The target is RuvA, a subunit of the bacterial Holliday junction branch migration complex.

Target sequence: MIGFLQGKVLNLEADNVLLLVNQVGYEILLPATVVASVQNKLSDEFLNLYIYYHQTDRQPKPVLIGFDSAEEKDFFQLFITVDAIGPLKAAKAMEHSVSTIARAIENKDVAFLATLKGIGRRTAQKIVAALHGKAGRFLLAADEAGAGDGVSKTGTPSLPIQKAIDQVVDVLVQQLGHTPSAAKMMVAQALDRDPEIMTPEALFDEVYKGDVDA

Starting minibinder sequence: GKKSKKERKKERKKMRKIIRLVRRLEHAFGMFVFALMKGDKKKMKRYVRRMARLLRKLGKIDPRAVYEYYQKLRKFKLGKRAIKLLEKVLAQ

Structure prediction before any mutation:
Amino acid sequence: MIGFLQGKVLNLEADNVLLLVNQVGYEILLPATVVASVQNKLSDEFLNLYIYYHQTDRQPKPVLIGFDSAEEKDFFQLFITVDAIGPLKAAKAMEHSVSTIARAIENKDVAFLATLKGIGRRTAQKIVAALHGKAGRFLLAADEAGAGDGVSKTGTPSLPIQKAIDQVVDVLVQQLGHTPSAAKMMVAQALDRDPEIMTPEALFDEVYKGDVDA
Amino acid sequence: GKKSKKERKKERKKMRKIIRLVRRLEHAFGMFVFALMKGDKKKMKRYVRRMARLLRKLGKIDPRAVYEYYQKLRKFKLGKRAIKLLEKVLAQ
Repeated sequence: MIGFLQGKVLNLEADNVLLLVNQVGYEILLPATVVASVQNKLSDEFLNLYIYYHQTDRQPKPVLIGFDSAEEKDFFQLFITVDAIGPLKAAKAMEHSVSTIARAIENKDVAFLATLKGIGRRTAQKIVAALHGKAGRFLLAADEAGAGDGVSKTGTPSLPIQKAIDQVVDVLVQQLGHTPSAAKMMVAQALDRDPEIMTPEALFDEVYKGDVDA
Repeated sequence: GKKSKKERKKERKKMRKIIRLVRRLEHAFGMFVFALMKGDKKKMKRYVRRMARLLRKLGKIDPRAVYEYYQKLRKFKLGKRAIKLLEKVLAQ
């Protein structure tokens, strides 16, 4: 069973990639977050994908579904244990980070889960009923992106400003080429000047007020 | 030969203008990225036009700085996308 592939992207479409691995082209279905990740990498570097191999009596042609990390694949495998959620539906529904969806499950946030592609309110209730108490290991360390805007918060609260900090740091590093330590320092200094900042745009504006001499 | 006191003062003033323009460009590009993440096409166009205006000003002062800024942008995925939009705006 194929569990991991490393190769070069030959073609990227809306929901799949053709990956060249040792002169063999693999067609791999991708969740929306993984497609976005691959698009953002625009490089000749090798792409690493963790693979879920799907083949059943009703799906006799094998389907490969790809993930950026073993953790994403592990969560996907938990997610498809829910009755009414097959692998193809689950891949389409994973429009947010694993930590965001896991947090919604642990908070019993049916309304948020019902916003996922292909997931209605009845299916969202089934997700909570089956998985509440089981998704906790997906909340930790991998969730520092804070992509949980609009998610009900019944556990440890995430601060809205922390999400803004994360977004501004990411732009400073990924799009402007600052080191992570420099970006964090720039953001910290901006917050020292104006502690009432609430949005990533306002925080980014404040970062750019302070560093030019004279 | 050595530059006069007047020439050194002019060069420092020019360099400060370049630094301010590049910083304004970085700010405008960052705001373009935030607009892109939200899908806000009006703000995307606004900040690309602002970048174009700033690049025209920079080019009048130092064309080499414009070239270097483009090379910096090309290193980044969303920088390449901004360049495509900038070329449309600048080509009229």

All structures and binding effects described here are computed predictions, and none has been measured.

What happens when the starting binder receives M31R, K57E and K77P? The variant is predicted to strengthen binding. In the binder's first helix, Met31 lay against target Glu201 and Phe204. Arg31 keeps both contacts and adds a salt bridge to target Asp205, which suits this acidic patch. Binder positions 57 and 77 have no stable target contact before or after, so arginine is the likeliest contributor, though it is not tested alone here. All three edits enter the parent sequence, the best design so far.

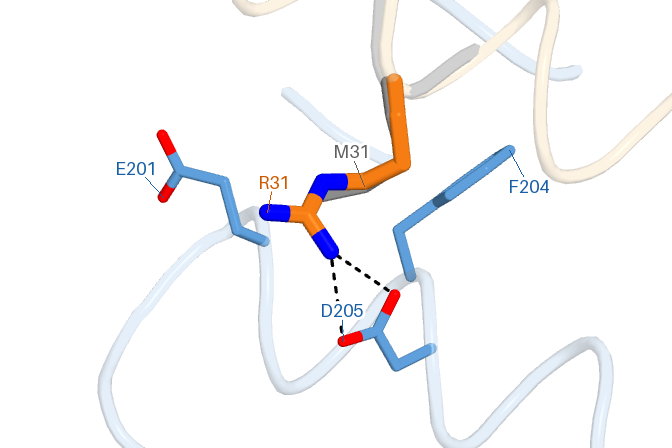
M31R beside target Glu201, Phe204 and Asp205, with the old side chain gray, the new one orange and target residues blue. These views use one predicted model apiece and draw its polar contacts as dashes; the text follows the consensus of the predictions, so the two can differ.

How do K13R, Y47W and K80F affect that parent sequence? The modelled interface improves, and all three are kept. They lie in the binder's first, second and fourth helices, and neither old nor new residues touch the target consistently. The binder does shift: its loop residues Phe76 and Pro77 gain contact with target Leu176 and Gln175 respectively, while its Phe29 leaves target Gln175 and its Phe76 leaves target Gln174. The benefit may be indirect and cannot be assigned to one edit.

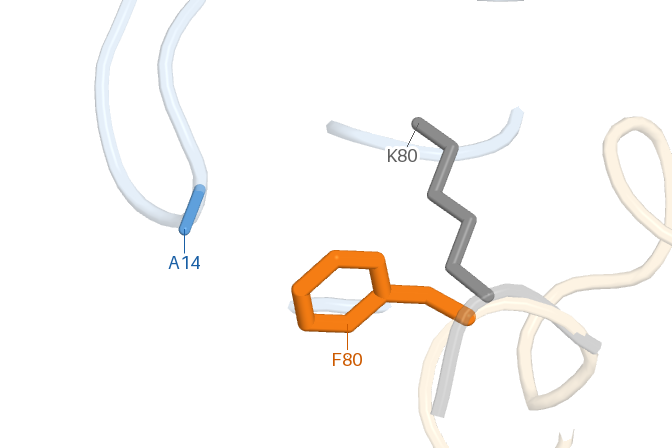
K80F near target Ala14, with the old binder overlaid on the new pose.

Does reversing a charge with R20D matter? Predicted binding stays about the same, and the edit is not kept. The pose moves, but neither residue at this site in the binder's first helix holds a target contact, which may explain the tolerance.

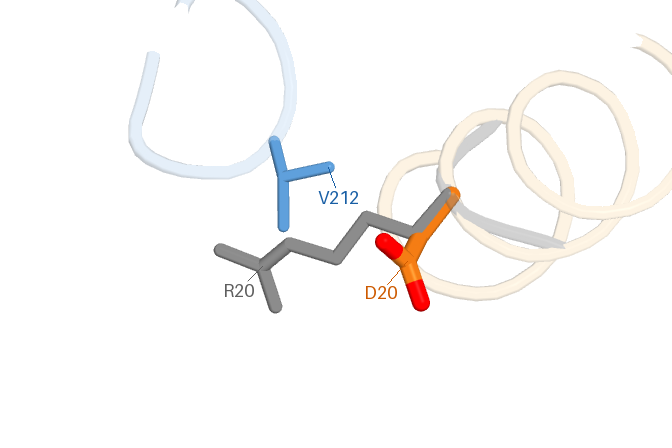
R20D near target Val212, with the old binder overlaid on the new pose.

What follows from rewriting the binder's loop with F76Q, P77K and L78E? By the model, this variant is less likely to bind. In a shifted pose, binder Gln76 hydrogen bonds to the backbone of target Leu176, and the backbone of binder Glu78 bonds to target Gln175. Binder Lys77 loses proline's contact with target Thr33. The polar contacts may not repay the loss of a rigid proline and a nonpolar leucine.

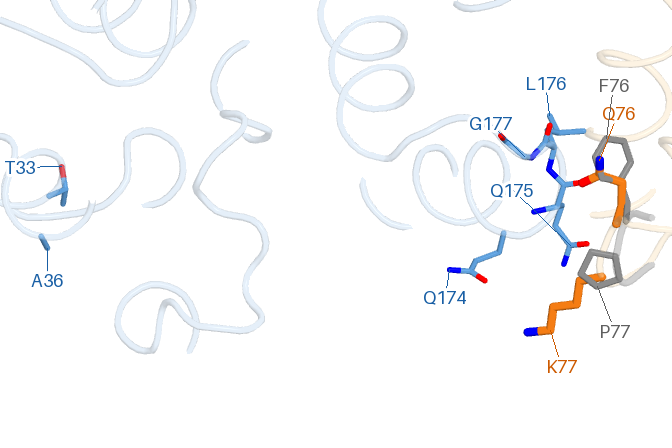
F76Q and P77K with target Thr33, Ala36, Gln174, Gln175, Leu176 and Gly177.

What does L86I do in the binder's fourth helix? It is predicted to weaken binding. Neither side chain engages the target, so direct contacts do not explain this. Isoleucine branches close to the backbone and may disturb the helix. As the pose adjusts, binder Pro77 loses target Gln175, although binder Phe29 and Phe76 gain contacts.

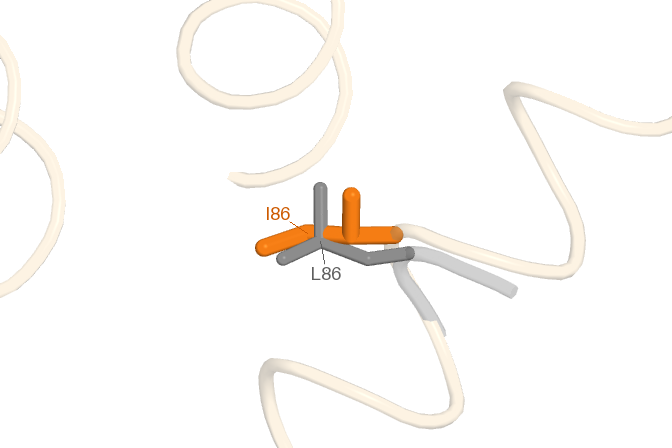
L86I, with the old binder overlaid on the new pose and no target residue close enough to draw.

How does a larger ring, introduced by H27W, fare? The modelled interface is about as good as before, and the parent sequence stands. Like histidine, binder Trp27 rests against target Phe204 and Tyr208 and hydrogen bonds to target Asp205, plausibly because both rings offer an NH donor. The binder shifts and picks up other contacts, including target Val212, without evident benefit.

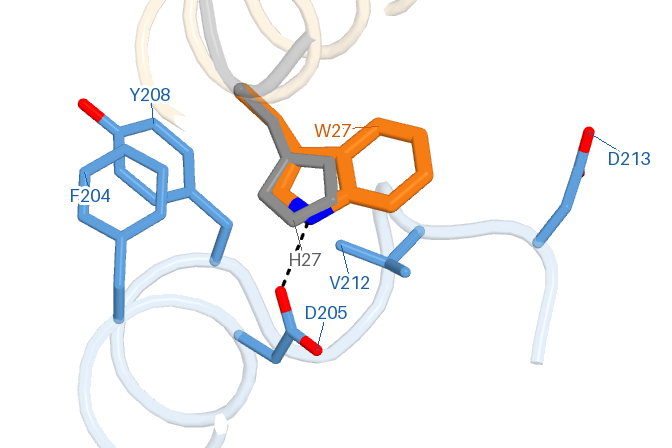
H27W with target Phe204, Asp205, Tyr208, Val212 and Asp213, overlaid in the new pose.

What comes of shortening a loop side chain with F76A? The variant is more likely to bind, by the model, and the edit joins the parent sequence. Binder Phe76 leaned on target Leu176, whereas Ala76 sits against target Gln175 in an altered pose. A methyl group may let the loop settle around that glutamine more comfortably than a bulky ring does.

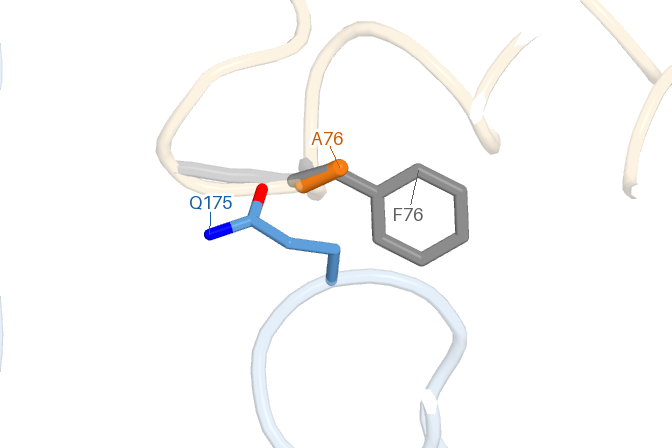
F76A beside target Gln175, with the old binder overlaid on the new pose.

What if A76G, L78A and R81K are made together? The modelled interface deteriorates. The binder's loop largely lets go of target Gln175: Gly76 and Pro77 no longer hold it, and Ala78 only grazes it, without the backbone hydrogen bond that Leu78 made. Binder position 81 has no lasting contact either way. Lost side-chain surface and a more flexible loop are plausible causes.

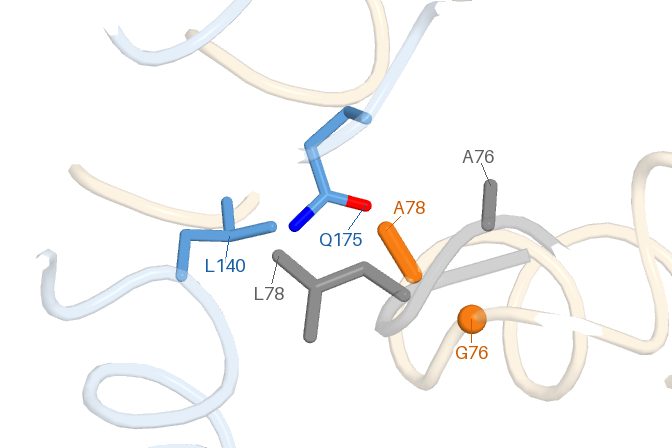
L78A and A76G with target Leu140 and Gln175, overlaid in the new pose.

How does the binder respond to R20L, F34A and F80E? Binding is predicted to weaken greatly, and the model cannot place the variant reliably. In the parent sequence, binder Phe34 fills a largely nonpolar pocket formed by target Gln167, Val168, Val171, Pro200, Glu201 and Phe204. Binder Arg20 only brushes target Asp213, and binder Phe80 has no regular target partner. Losing the Phe34 ring is thus the main suspect, though the edits are not separated.

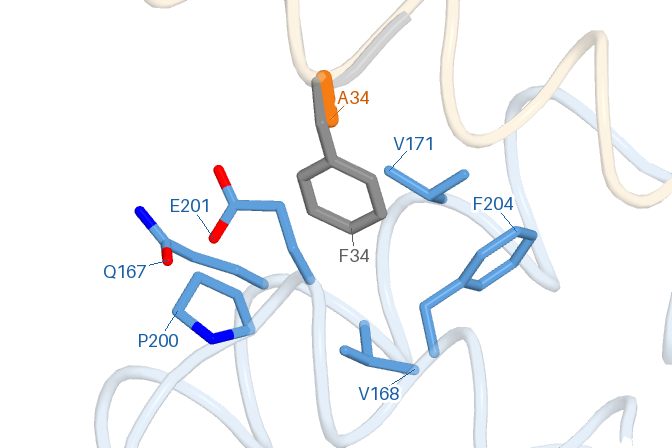
F34A overlaid on the earlier pose, with target Gln167, Val168, Val171, Pro200, Glu201 and Phe204.

What about F34V alone? This edit is predicted to weaken binding. Binder Val34 retains target Pro200 and Glu201 but loses the rest of the pocket, and a new contact between binder Val33 and target Val171 does not make up for it. Being hydrophobic seems insufficient here without the reach of the ring.

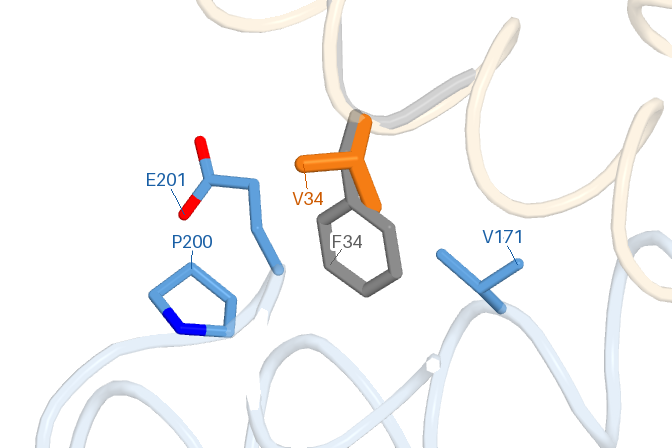
F34V with target Val171, Pro200 and Glu201, overlaid in the new pose.

Where do R31K, A76M and L78E lead? The model finds the variant far less likely to bind. Binder Lys31 keeps the salt bridge to target Asp205 but loses contact with target Glu201. Binder Met76 and Glu78 only skim the target, the loop's backbone hydrogen bond disappears, and binder Phe34 parts from target Pro200 as the pose moves. Losses at several sites probably add up.

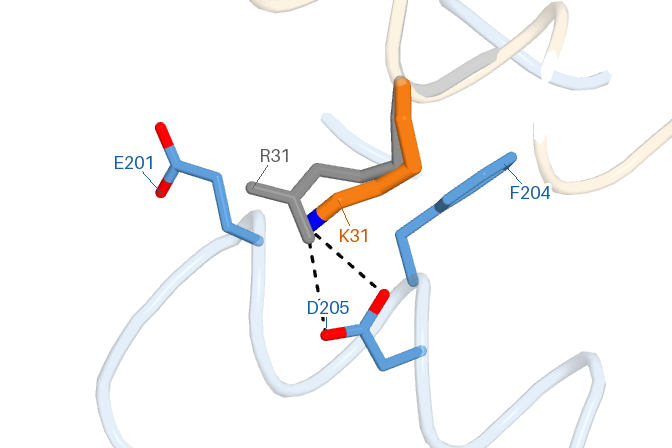
R31K with target Glu201, Phe204 and Asp205, overlaid in the new pose.

What is the effect of K38H, A76K and G79Q? The modelled interface deteriorates sharply. The salt bridge from binder Lys38 to target Glu201 becomes a hydrogen bond from histidine. Binder Gln79 bonds to the backbone of target Gln175, but the binder shifts: its Lys76 makes only glancing contacts, its Pro77 leaves that glutamine, and its Leu78 loses the backbone hydrogen bond. Both the lost charge pair and the displaced loop may contribute.

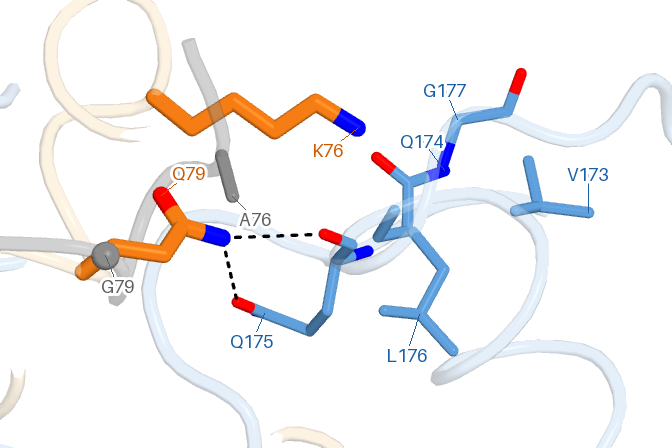
A76K and G79Q with target Val173 through Gly177, overlaid in the new pose.

How does R31L compare with the parent sequence? Weaker binding is predicted. Binder Leu31 still touches target Phe204 but gives up target Glu201 and the salt bridge to target Asp205. This single edit supports the inference that arginine's length and positive charge suit the acidic patch.

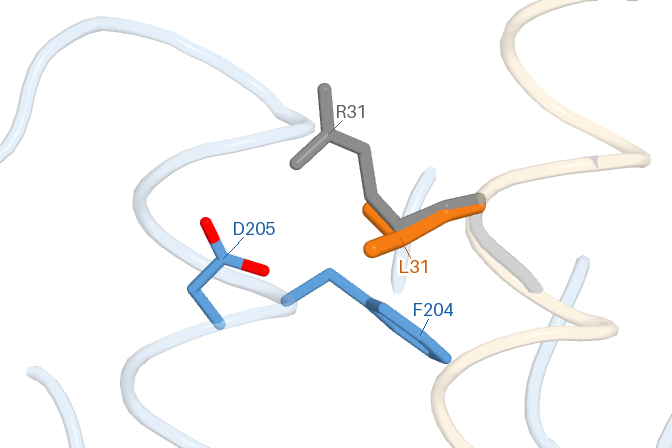
R31L beside target Phe204 and Asp205, overlaid in the new pose.

What does H27L change? It makes the binder less likely to bind, by the model. Binder Leu27 touches the same target residues as histidine, Phe204, Asp205 and Tyr208, but cannot hydrogen bond to the aspartate. Since tryptophan kept that bond and was tolerated, a ring bearing a donor appears useful here.

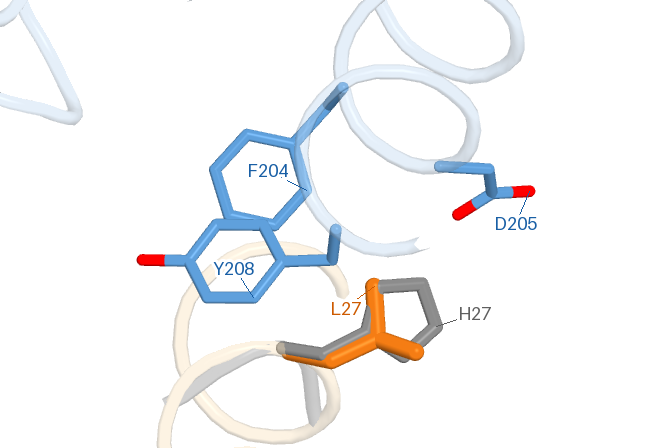
H27L with target Phe204, Asp205 and Tyr208, overlaid in the new pose.

What results from combining F29H, A76L and F80K? The combination is predicted to weaken binding. Binder Phe29 spanned target Gln175 and Leu176, while His29 touches only the leucine. Binder Leu76 still meets target Gln175, but the backbone of binder Leu78 no longer bonds to it. Binder position 80 remains without a stable contact. A looser hold on the glutamine is a reasonable explanation, with no single edit proven responsible.

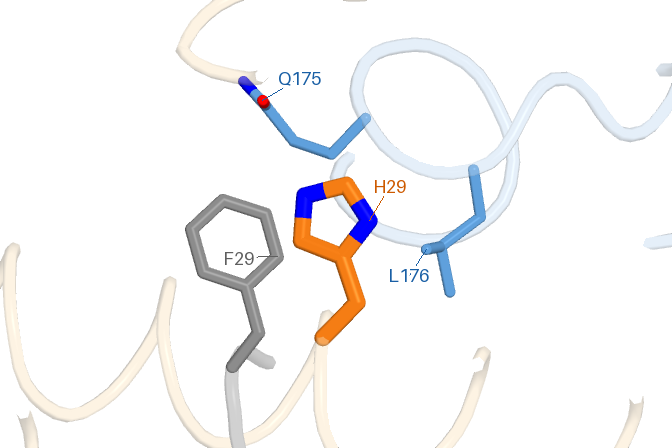
F29H beside target Gln175 and Leu176.

How do R20K, H27Y and G30M, all in the binder's first helix, turn out? By the model, binding becomes much less likely, and no dependable pose emerges. In the parent sequence, binder Gly30 lies just within reach of target Val171 and Phe204, so methionine may have no room. Binder Tyr27 might also misplace the donor for target Asp205. Without a pose, both ideas remain conjecture.

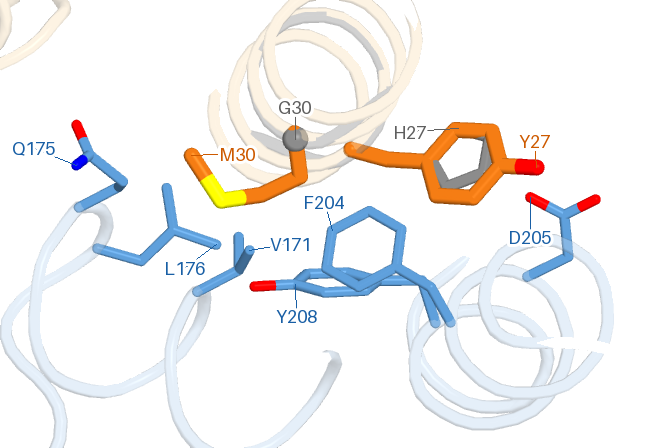
H27Y and G30M overlaid on the earlier pose, with target Val171, Gln175, Leu176, Phe204, Asp205 and Tyr208.

What happens with R31H, A76S and L78F? The modelled interface deteriorates. Binder His31 offers target Asp205 a hydrogen bond in place of the salt bridge, and binder His27 loses its close packing against that aspartate. Binder Ser76 adds hydrogen bonds to target Gln175, while binder Phe78 preserves leucine's contacts. The loss of arginine may outweigh these additions, in keeping with R31L.

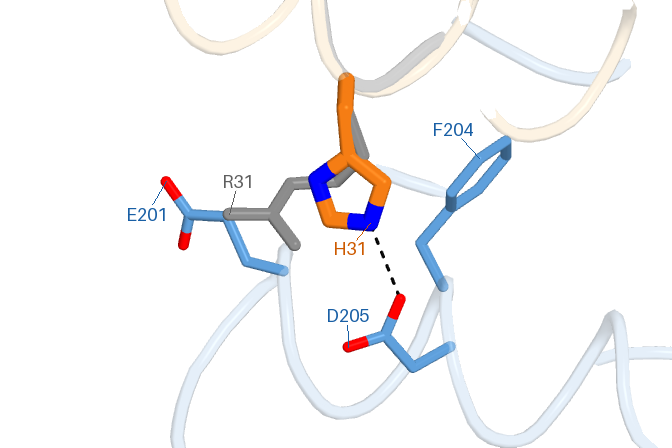
R31H with target Glu201, Phe204 and Asp205, overlaid in the new pose.

The best design overall is the parent sequence established by F76A, which also carries K13R, M31R, Y47W, K57E, K77P and K80F. It is predicted to be far more likely to bind than the starting binder, and its interface is modelled with confidence.

Final sequence: GKKSKKERKKERRKMRKIIRLVRRLEHAFGRFVFALMKGDKKKMKRWVRRMARLLRELGKIDPRAVYEYYQKLRKAPLGFRAIKLLEKVLAQ

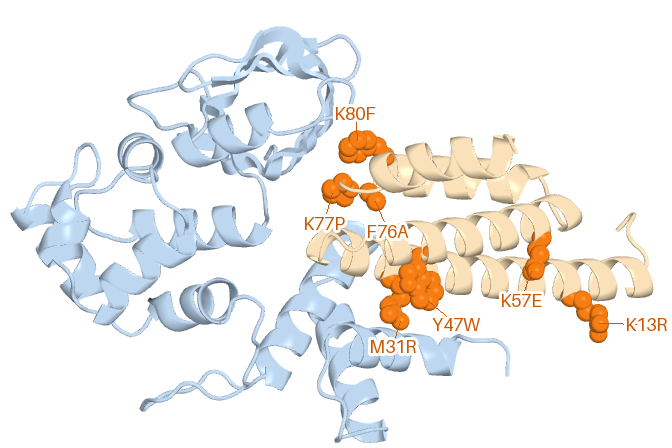
The whole final complex, with the target pale blue, the binder pale orange and side chains that differ from the start as orange spheres.

Against this surface of RuvA, the predictions favor a binder helix that combines aromatic packing with positive charge. Binder Phe34 fills the pocket around target Val171, Pro200 and Phe204, while binder Arg23, Arg31 and Lys38 pair with target Asp211, Asp205 and Glu201 respectively. Binder position 27 suits histidine or tryptophan, rings that can hydrogen bond to target Asp205, and binder Glu26 bonds to target Tyr208. The predictions also favor surrounding target Gln175 with binder Phe29, Val33 and a loop of small Ala76, Pro77 and Leu78, whose backbone supplies a hydrogen bond.

Within the binder, they argue against a smaller side chain at 34, leucine at 27 or 31, and isoleucine at 86. Less certainly, because these edits came in groups, they discourage bulk at 30 and a loop that is either stripped of its side chains or given charged ones.